# Fitting an antibody to the surface of HxlR

On the bacterial transcriptional activator HxlR, a stretch rich in arginine and tryptophan lies beside a helix bearing lysines, histidines and a methionine. An antibody Fv covers this surface, its heavy chain over the arginines and its light chain mainly along the helix. All structures and binding outcomes here are computed, not measured.

The target sequence: MECKEVDSRPFSYTMSLIDGKWKMHILFWLWRRDVLRYNELKRSLDGVTHKMLSNQLKELEQDRLIIRNEYPQIPPKVEYSLSEKGKSLMPVLHEICHWGKKHIDEEF

The starting antibody: VH: QVQLQESGAEVMKPGASVKISCKATGYTSPLNIMEWVKQRPGHGLEWIGEINIDDGYTYYNEKFKGKATFTADTSSNTAYMQLSSLTSEDSAVYYCAREGQDNTYWGQGTTLTVSS VL: DIELTQSPATLSVTPGDSVSLSCRASQSVYLNLHWYQQKSHESPRLLIKYVDFLVSGIPSRFSGSGSGTDFTLSINSVETEDFGMYFCQQREKRPLTFGGGTKLEIK

The two are predicted to dock like this:
């Protein structure tokens, strides 16, 4: 075995950003649709409550993975998109989807 | 099964307006968004914009602002695109399209001919 | 607007040949690139989404690769049914844009 020791700090750091029931799902949908409004995200996340979605979005914004834009209009429009840091996770999301597709195809 | 049925071909005179419809059946996505695309020989495919059929929210390609107007009828799951002040440059095939979970589905296309 | 440049404009091949079609973006589209086929008088048909996910029902001789600004659609052993137009589309940033297309034709 050529690996000595896996430093757990990078893994723990990454998990601190994306750990949560809905965070990776939010990032996935924002990857698919460049910009989504709050209600579009809620509809895309079957079973998510308003409280959970709002909290998960606040945490993702605090961690600078997403951008929240509010537009001056009536009624007010709020949009979410991936930040540049959030977009740098696209290769990770892409690999997750490939792993998932491979195993779904083998089972069905 | 997802199907997108567009309204039939139109022949129009310059200066007129036309309204093209696209009826969707067989939902496959939690987002009820319809996209519109123009195709002319020599100009390829051009994305005109999109509408969320559920709430009427629209996004237009800047090139088509003032030319195209999207509306929708939620109860019939039908999207509409009105093209105004027609010129010969508007002669094209117009597609509606929608992203599903597995695929992107396209209407059969509506041919618009604008001639004097 | 993100411009997509496809090359070559035309590929003339014999059935059985393997080919590669190029799509180059004017700025990074990350992995948000799709490939379409369009035959004469038909609607576009999605072949590949997100660079390399083959759409269900599309033959496995089609594959995609690339990232960022440079993308390739490959067809291993072209069949007579594959002749037609091929377009790339970016979905990274509105307005969504298409490449000018590559015509795959019989030699």
């Amino acid at each position: 075995m050529e690996c000595k020791e896996v430093d757990s700090r990078p893994f723990s750091y990454t998990m601190s950003l994306i750990d949560g029931k809905w965070k990776m799902h939010i990032l996935f949908w924002l990857w698919r649709r460049d910009v989504l409004r709050y209600n579009e995200l809620k509809r895309s996340l079957d079973g998510v409550t308003h409280k959970m979605l709002s909290n998960q979005l606040k945490e993702l914004e605090q961690d600078r993975l997403i951008i929240r834009n509010e537009y001056p209009q009536i009624p007010p429009k709020v949009e979410y998109s991936l930040s540049e840091k959030g977009k740098s996770l696209m290769p990770v999301l892409h690999e997750i989807c490939h792993w998932g597709k491979k195993h779904i195809d083998e089972e069905f | 099964q997802v199907q997108l049925q567009e309204s039939g071909a139109e022949v129009m005179k310059p200066g007129a307006s036309v309204k093209i419809s696209c009826k969707a059946t067989g939902y496959t996505s939690p987002l009820n968004i319809m996209e519109w695309v123009k195709q002319r020989p020599g100009h390829g495919l051009e994305w005109i914009g999109e509408i969320n059929i559920d709430d009427g929210y629209t996004y237009y390609n800047e090139k088509f602002k003032g030319k195209a107007t999207f509306t929708a009828d939620t109860s019939s799951n039908t999207a509409y695109m009105q093209l105004s002040s027609l010129t010969s440059e508007d002669s094209a095939v117009y597609y509606c399209a929608r992203e599903g979970q597995d695929n992107t589905y396209w209407g059969q296309g509506t041919t618009l001919t604008v001639s004097s | 607007d993100i411009e997509l440049t496809q090359s070559p404009a035309t590929l003339s091949v014999t059935p059985g040949d393997s080919v590669s079609l190029s799509c180059r973006a004017s700025q990074s589209v990350y992995l948000n690139l799709h490939w379409y086929q369009q035959k004469s008088h038909e609607s576009p048909r999605l072949l590949i989404k997100y660079v390399d996910f083959l759409v269900s029902g599309i033959p496995s001789r089609f594959s995609g690769s690339g990232s960022g600004t440079d993308f390739t659609l490959s067809i291993n052993s072209v069949e007579t049914e594959d002749f037609g137009m091929y377009f790339c589309q970016q979905r990274e940033k509105r307005p969504l844009t298409f490449g000018g297309g590559t015509k795959l034709e019989i030699k």

H: and L: mark the antibody's heavy and light chains, and unprefixed residues belong to HxlR. Numbering is sequential along each chain. Each variant is built on, and compared with, the running best.

## The outer edges and the histidine patch

Which direction does predicted binding move with H:Pro30→Val + L:Phe53→Leu? Downward. The valine keeps proline's contact with Trp29 but loses Ser44. The leucine still meets His94 and His98, but not Cys97 or Lys101, which the ring reached. Reduced coverage at either edge may be responsible, despite a new backbone hydrogen bond from L:Leu54 to Lys101.

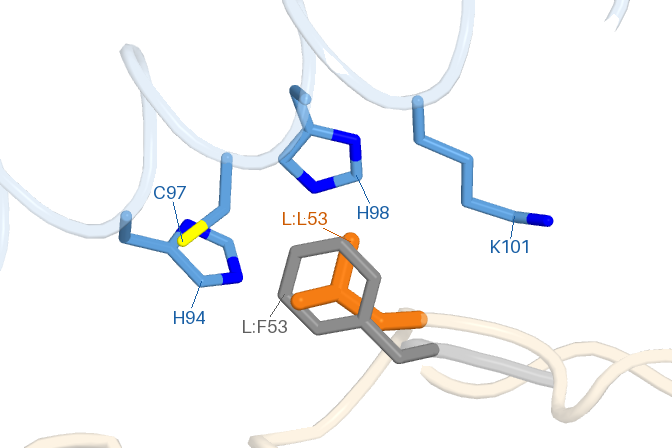
L:Phe53→Leu beside His94, Cys97, His98 and Lys101, with the old side chain gray, the new one orange and target residues blue. Dashes in these pictures mark polar contacts in a single prediction; only those that persist from model to model count as bonds in the text.

Does H:Tyr57→Arg + L:Asp52→Ala raise modelled binding? No, it lowers it sharply. H:Tyr57 lies against Arg37 and hydrogen-bonds to Lys77 and Glu79, while L:Asp52 bonds to His94 and His98. The variant cannot be placed reliably, so charge repulsion at the arginine and lost hydrogen bonding at the alanine are only plausible explanations.

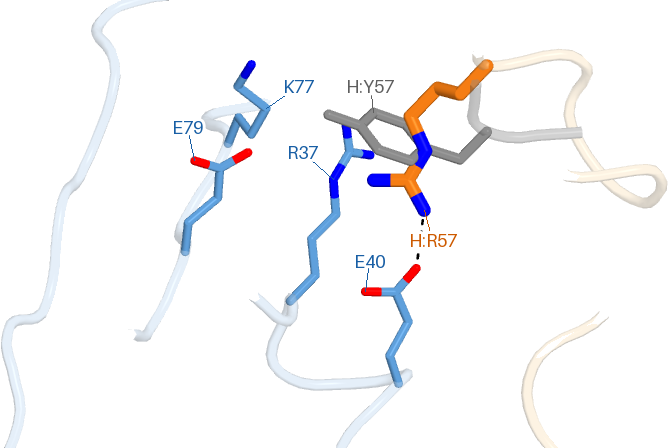
H:Tyr57→Arg with Arg37, Glu40, Lys77 and Glu79.

How does H:Leu31→Thr + L:Tyr30→Asp look for binding? Very poor, according to the prediction. The original leucine nestles among Trp29, Arg33 and Glu40, and the tyrosine covers Lys87 and Met90 while bonding to Glu84. Smaller, polar replacements probably sacrifice packing, though there is no dependable structure to check.

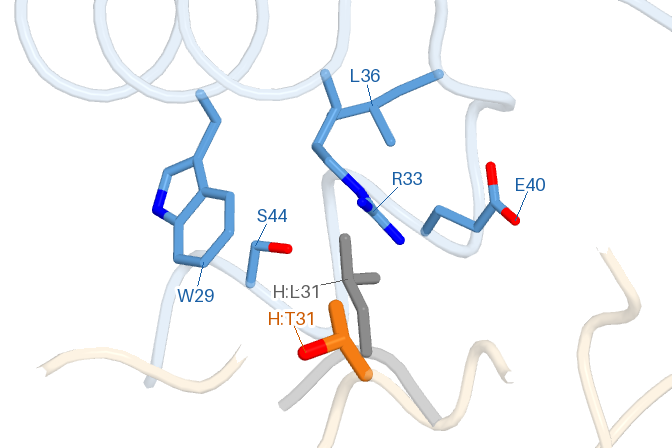
H:Leu31→Thr, overlaid on the earlier design's pose, near Trp29, Arg33 and Glu40.

Can L:Asp52→Glu + L:Glu92→Asp be regarded as beneficial? No, it is predicted to be strongly detrimental. The shortened acid at L:92 keeps its salt bridge to Lys87, but the lengthened one at L:52 retains His94 and loses His98. Contacts with Ser44 and Cys97 also disappear elsewhere. With charge preserved, side-chain reach seems to matter.

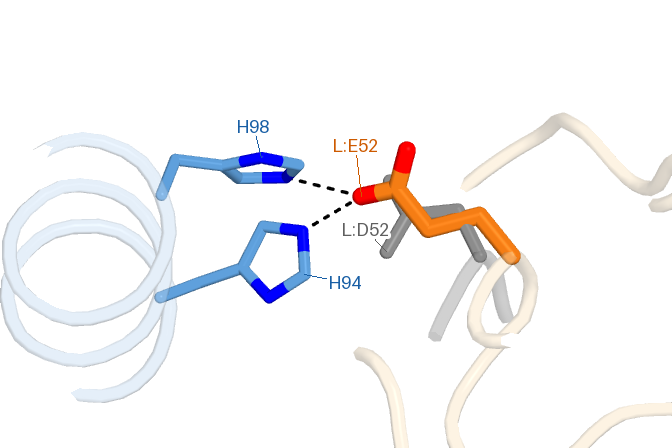
L:Asp52→Glu beside His94 and His98.

## Around Arg33, Arg37 and Glu40

How does H:Ile33→Pro + L:Phe53→Leu change computed binding? It erodes it severely. In the running best, the isoleucine rests against Arg33 and the phenylalanine spans the histidine patch. Proline may distort the backbone, but the variant's placement is uncertain and neither substitution can be singled out.

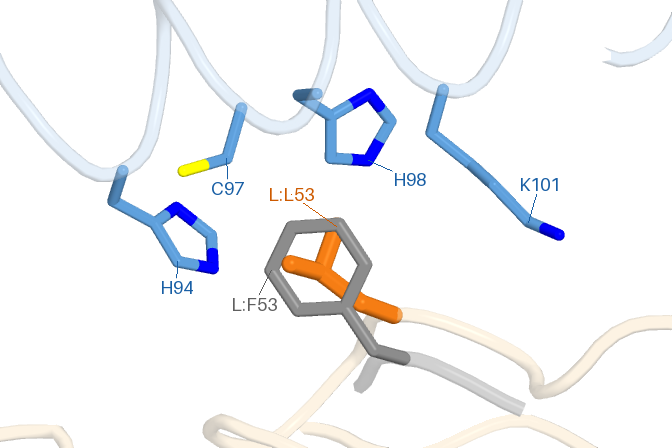
L:Phe53→Leu with His94, Cys97, His98 and Lys101.

Which way does predicted binding go with H:Ile33→Tyr + L:Glu92→Phe? Upward, making this the running best. The tyrosine preserves contact with Arg33 and adds packing and a hydrogen bond to Glu40. The phenylalanine trades a salt bridge with Lys87 for packing against Lys87 and Met90. The added aromatic surface apparently outweighs that loss, along with salt bridges lost elsewhere to Arg33 and Arg43.

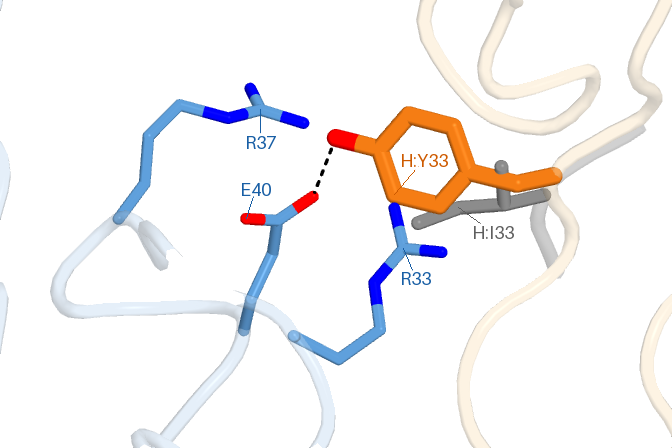
H:Ile33→Tyr among Arg33, Arg37 and Glu40.

Is H:Asn52→Asp + H:Gln101→Asp expected to raise binding? No, it lowers it in the model. H:Asp52 forms salt bridges with Arg37 and Arg43, but puts a negative charge beside Glu40, the asparagine's hydrogen-bond partner. H:Asp101 pairs with Arg32, where glutamine had no lasting contact. L:Arg94 loses a backbone hydrogen bond to Asp34, but these mixed changes do not clearly explain the decline.

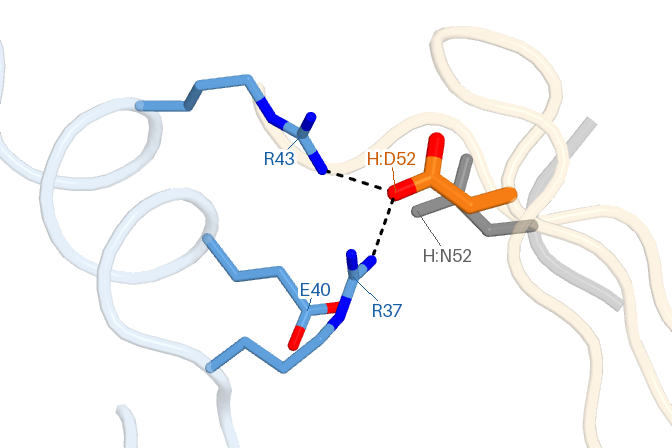
H:Asn52→Asp among Arg37, Glu40 and Arg43.

What is the outlook for H:Pro30→Thr + L:Lys93→Phe? Poor: computed binding deteriorates. The threonine gives up proline's packing against Ser44 and only grazes Arg32, while neighbouring H:Leu31 loses Arg33. At L:93, both old and new side chains just brush Asp34. A looser heavy-chain loop is one possible cause.

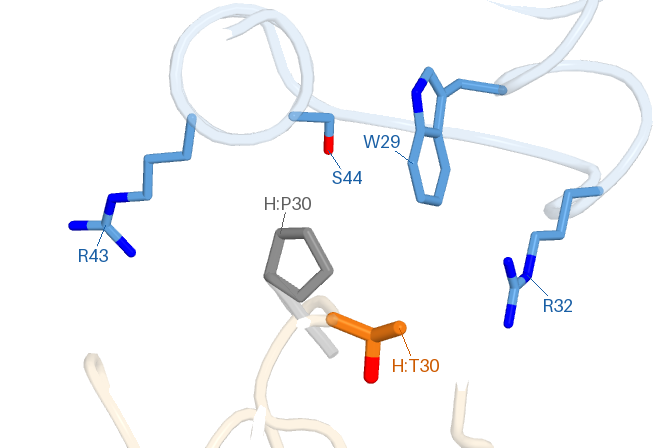
H:Pro30→Thr with Trp29, Arg32, Arg43 and Ser44.

Does H:Asn52→Asp + L:Lys93→Phe benefit engagement of the target? Yes, the prediction improves, and both substitutions carry forward. H:Asp52 again exchanges the Glu40 hydrogen bond for salt bridges to Arg37 and Arg43, and L:Phe93 now settles against Asp34. H:Glu35 and H:Asp54 regain their bridges to Arg33 and Arg43, respectively. Each substitution has already appeared in a losing pair, so its partner evidently matters.

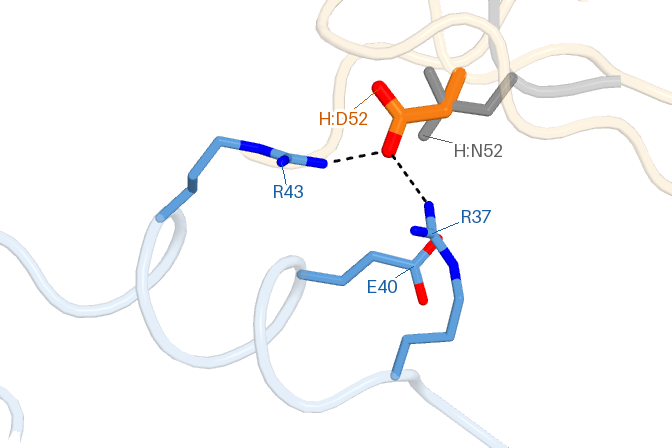
H:Asn52→Asp beside Arg37, Glu40 and Arg43.

## Trp31, the lysine-bearing helix and the neighbouring arginines

What does L:Tyr30→Phe + L:Phe53→Gly do to modelled binding? It weakens it. The ring at L:30 still covers Lys87 and Met90 without its hydroxyl. Glycine, however, abandons the contacts with His94, Cys97, His98 and Lys101, which seems the likelier cost.

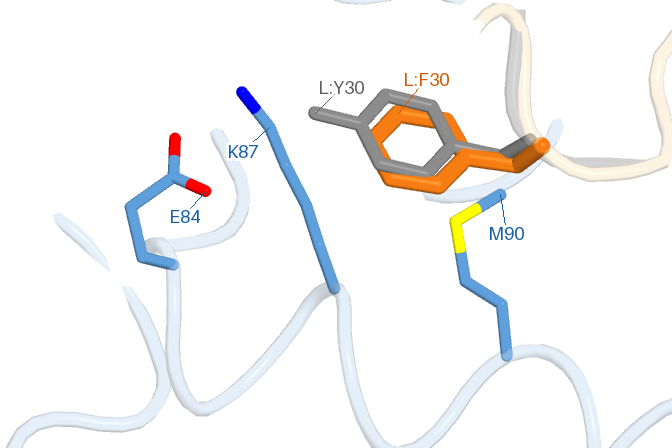
L:Tyr30→Phe with Glu84, Lys87 and Met90.

Where does predicted binding move with H:Pro30→Thr + L:Tyr30→Trp? Nowhere much, and the running best stands. Threonine only skims Trp29, whereas proline sits against both Trp29 and Ser44. Tryptophan keeps Lys87, swaps Met90 for Ser88 and adds a backbone hydrogen bond with Trp31. A loss and a gain may be cancelling.

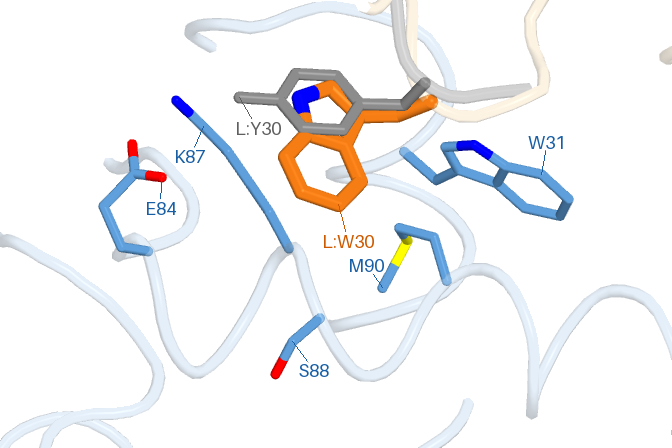
L:Tyr30→Trp near Trp31, Lys87, Ser88 and Met90.

Does H:Tyr59→Glu + L:Tyr50→Phe increase computed binding? No, it reduces it greatly. H:Tyr59 hydrogen-bonds to Arg37 and Glu40, and glutamate holds neither. The phenylalanine at L:50 preserves both Trp31 packing and the backbone hydrogen bond with His94, and adds contact with Arg32. That casts suspicion on the heavy-chain substitution without isolating it.

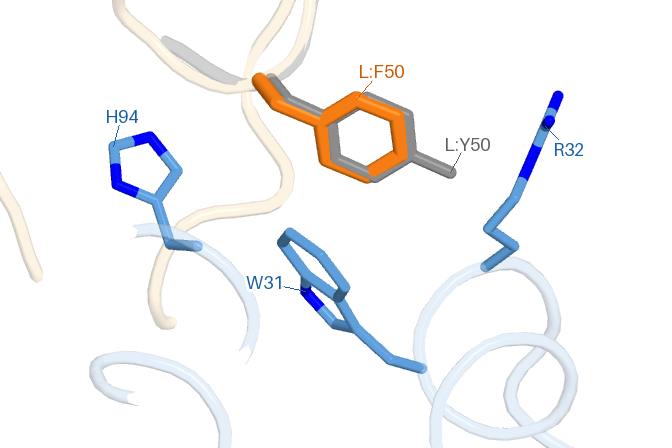
L:Tyr50→Phe with Trp31, Arg32 and His94.

How does H:Asp52→Tyr + L:Asn32→Met look? Poor, with a steep fall in predicted binding. Tyrosine cannot reproduce the aspartate's salt bridges to Arg37 and Arg43, and methionine lacks the amide that bonds to the backbone of Trp31 and Arg32. Either could matter, but the modelled complex is too uncertain to show new contacts.

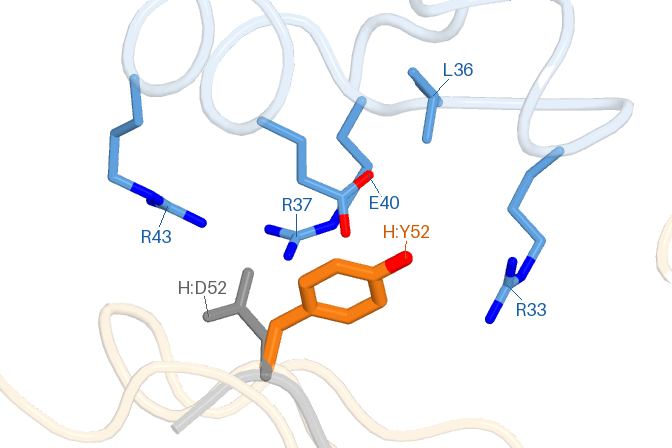
H:Asp52→Tyr, overlaid on the earlier design's pose, near Arg37, Glu40 and Arg43.

Can H:Gln101→Asp + L:Tyr30→Trp be counted as helpful? Yes, modelled binding improves, and this becomes the running best. Tryptophan keeps tyrosine's contacts with Lys87 and Met90 and adds a backbone hydrogen bond with Trp31, while L:Phe92 now reaches Leu82. Neither residue at H:101 has a persistent target contact, though the acid might contribute through longer-range attraction to this basic surface.

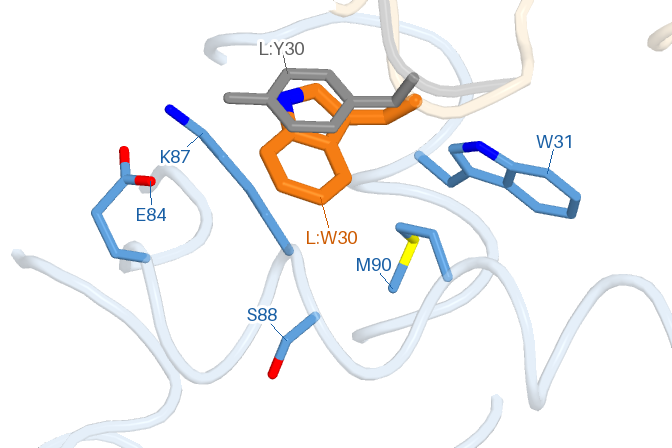
L:Tyr30→Trp with Trp31, Glu84, Lys87 and Met90.

How does H:Tyr59→His + L:Arg91→Tyr affect predicted binding? It erodes it badly. Tyrosine at L:91 replaces a like-charge encounter with Arg33 by packing and a hydrogen bond, which looks attractive locally. But histidine loses the H:Tyr59 bonds to Arg37 and Glu40, H:Glu99 loses its Arg33 salt bridge, and L:Trp30 loses its bond with Trp31. Those losses probably dominate.

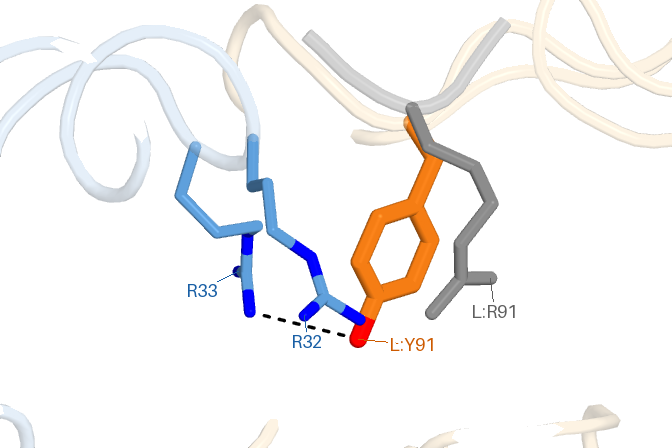
L:Arg91→Tyr beside Arg32 and Arg33.

## The whole interface

The best design overall combines H:Ile33→Tyr + H:Asn52→Asp + H:Gln101→Asp + L:Tyr30→Trp + L:Glu92→Phe + L:Lys93→Phe. It is predicted to bind far better than the starting antibody, with a confidently modelled interface.

Its sequence: VH: QVQLQESGAEVMKPGASVKISCKATGYTSPLNYMEWVKQRPGHGLEWIGEIDIDDGYTYYNEKFKGKATFTADTSSNTAYMQLSSLTSEDSAVYYCAREGDDNTYWGQGTTLTVSS VL: DIELTQSPATLSVTPGDSVSLSCRASQSVWLNLHWYQQKSHESPRLLIKYVDFLVSGIPSRFSGSGSGTDFTLSINSVETEDFGMYFCQQRFFRPLTFGGGTKLEIK

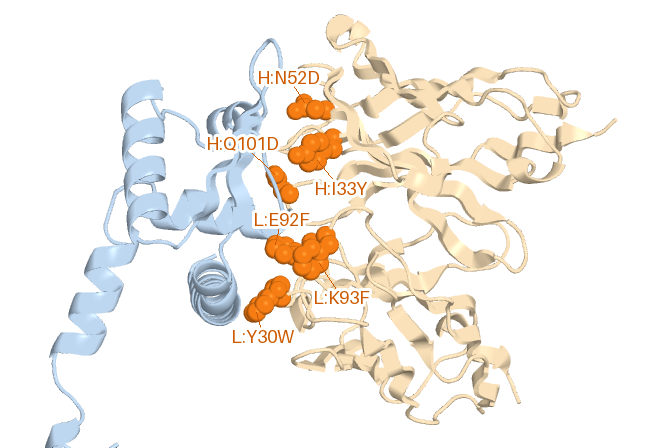
The final complex, with HxlR pale blue, the antibody pale orange and side chains that differ from the start as orange spheres.

The predictions favor acids facing HxlR's arginines: H:Glu35, H:Glu50 and H:Glu99 around Arg33, and H:Asp52, H:Asp54 and H:Asp55 toward Arg37 and Arg43. Tyrosines at H:33, H:57 and H:59 complement them with packing or hydrogen bonds around Arg37, Glu40 and Lys77.

On the light chain, they favor large rings: L:Trp30 and L:Phe92 near Trp31 and Lys87, L:Phe93 against Asp34, and L:Phe53 across the histidine patch. Short polar side chains complete the fit, with L:Asp52 bonding to the histidines and L:Asn32 to the target backbone.

Because substitutions come in pairs, these individual preferences remain inferences. Still, every variant that shrinks L:Phe53 or replaces L:Asp52 or H:Tyr59 is predicted to bind worse, and none that replaces H:Pro30 improves. The predictions favor leaving those positions alone, and they caution against assuming that a charge-preserving swap is harmless or that an extra salt bridge is enough.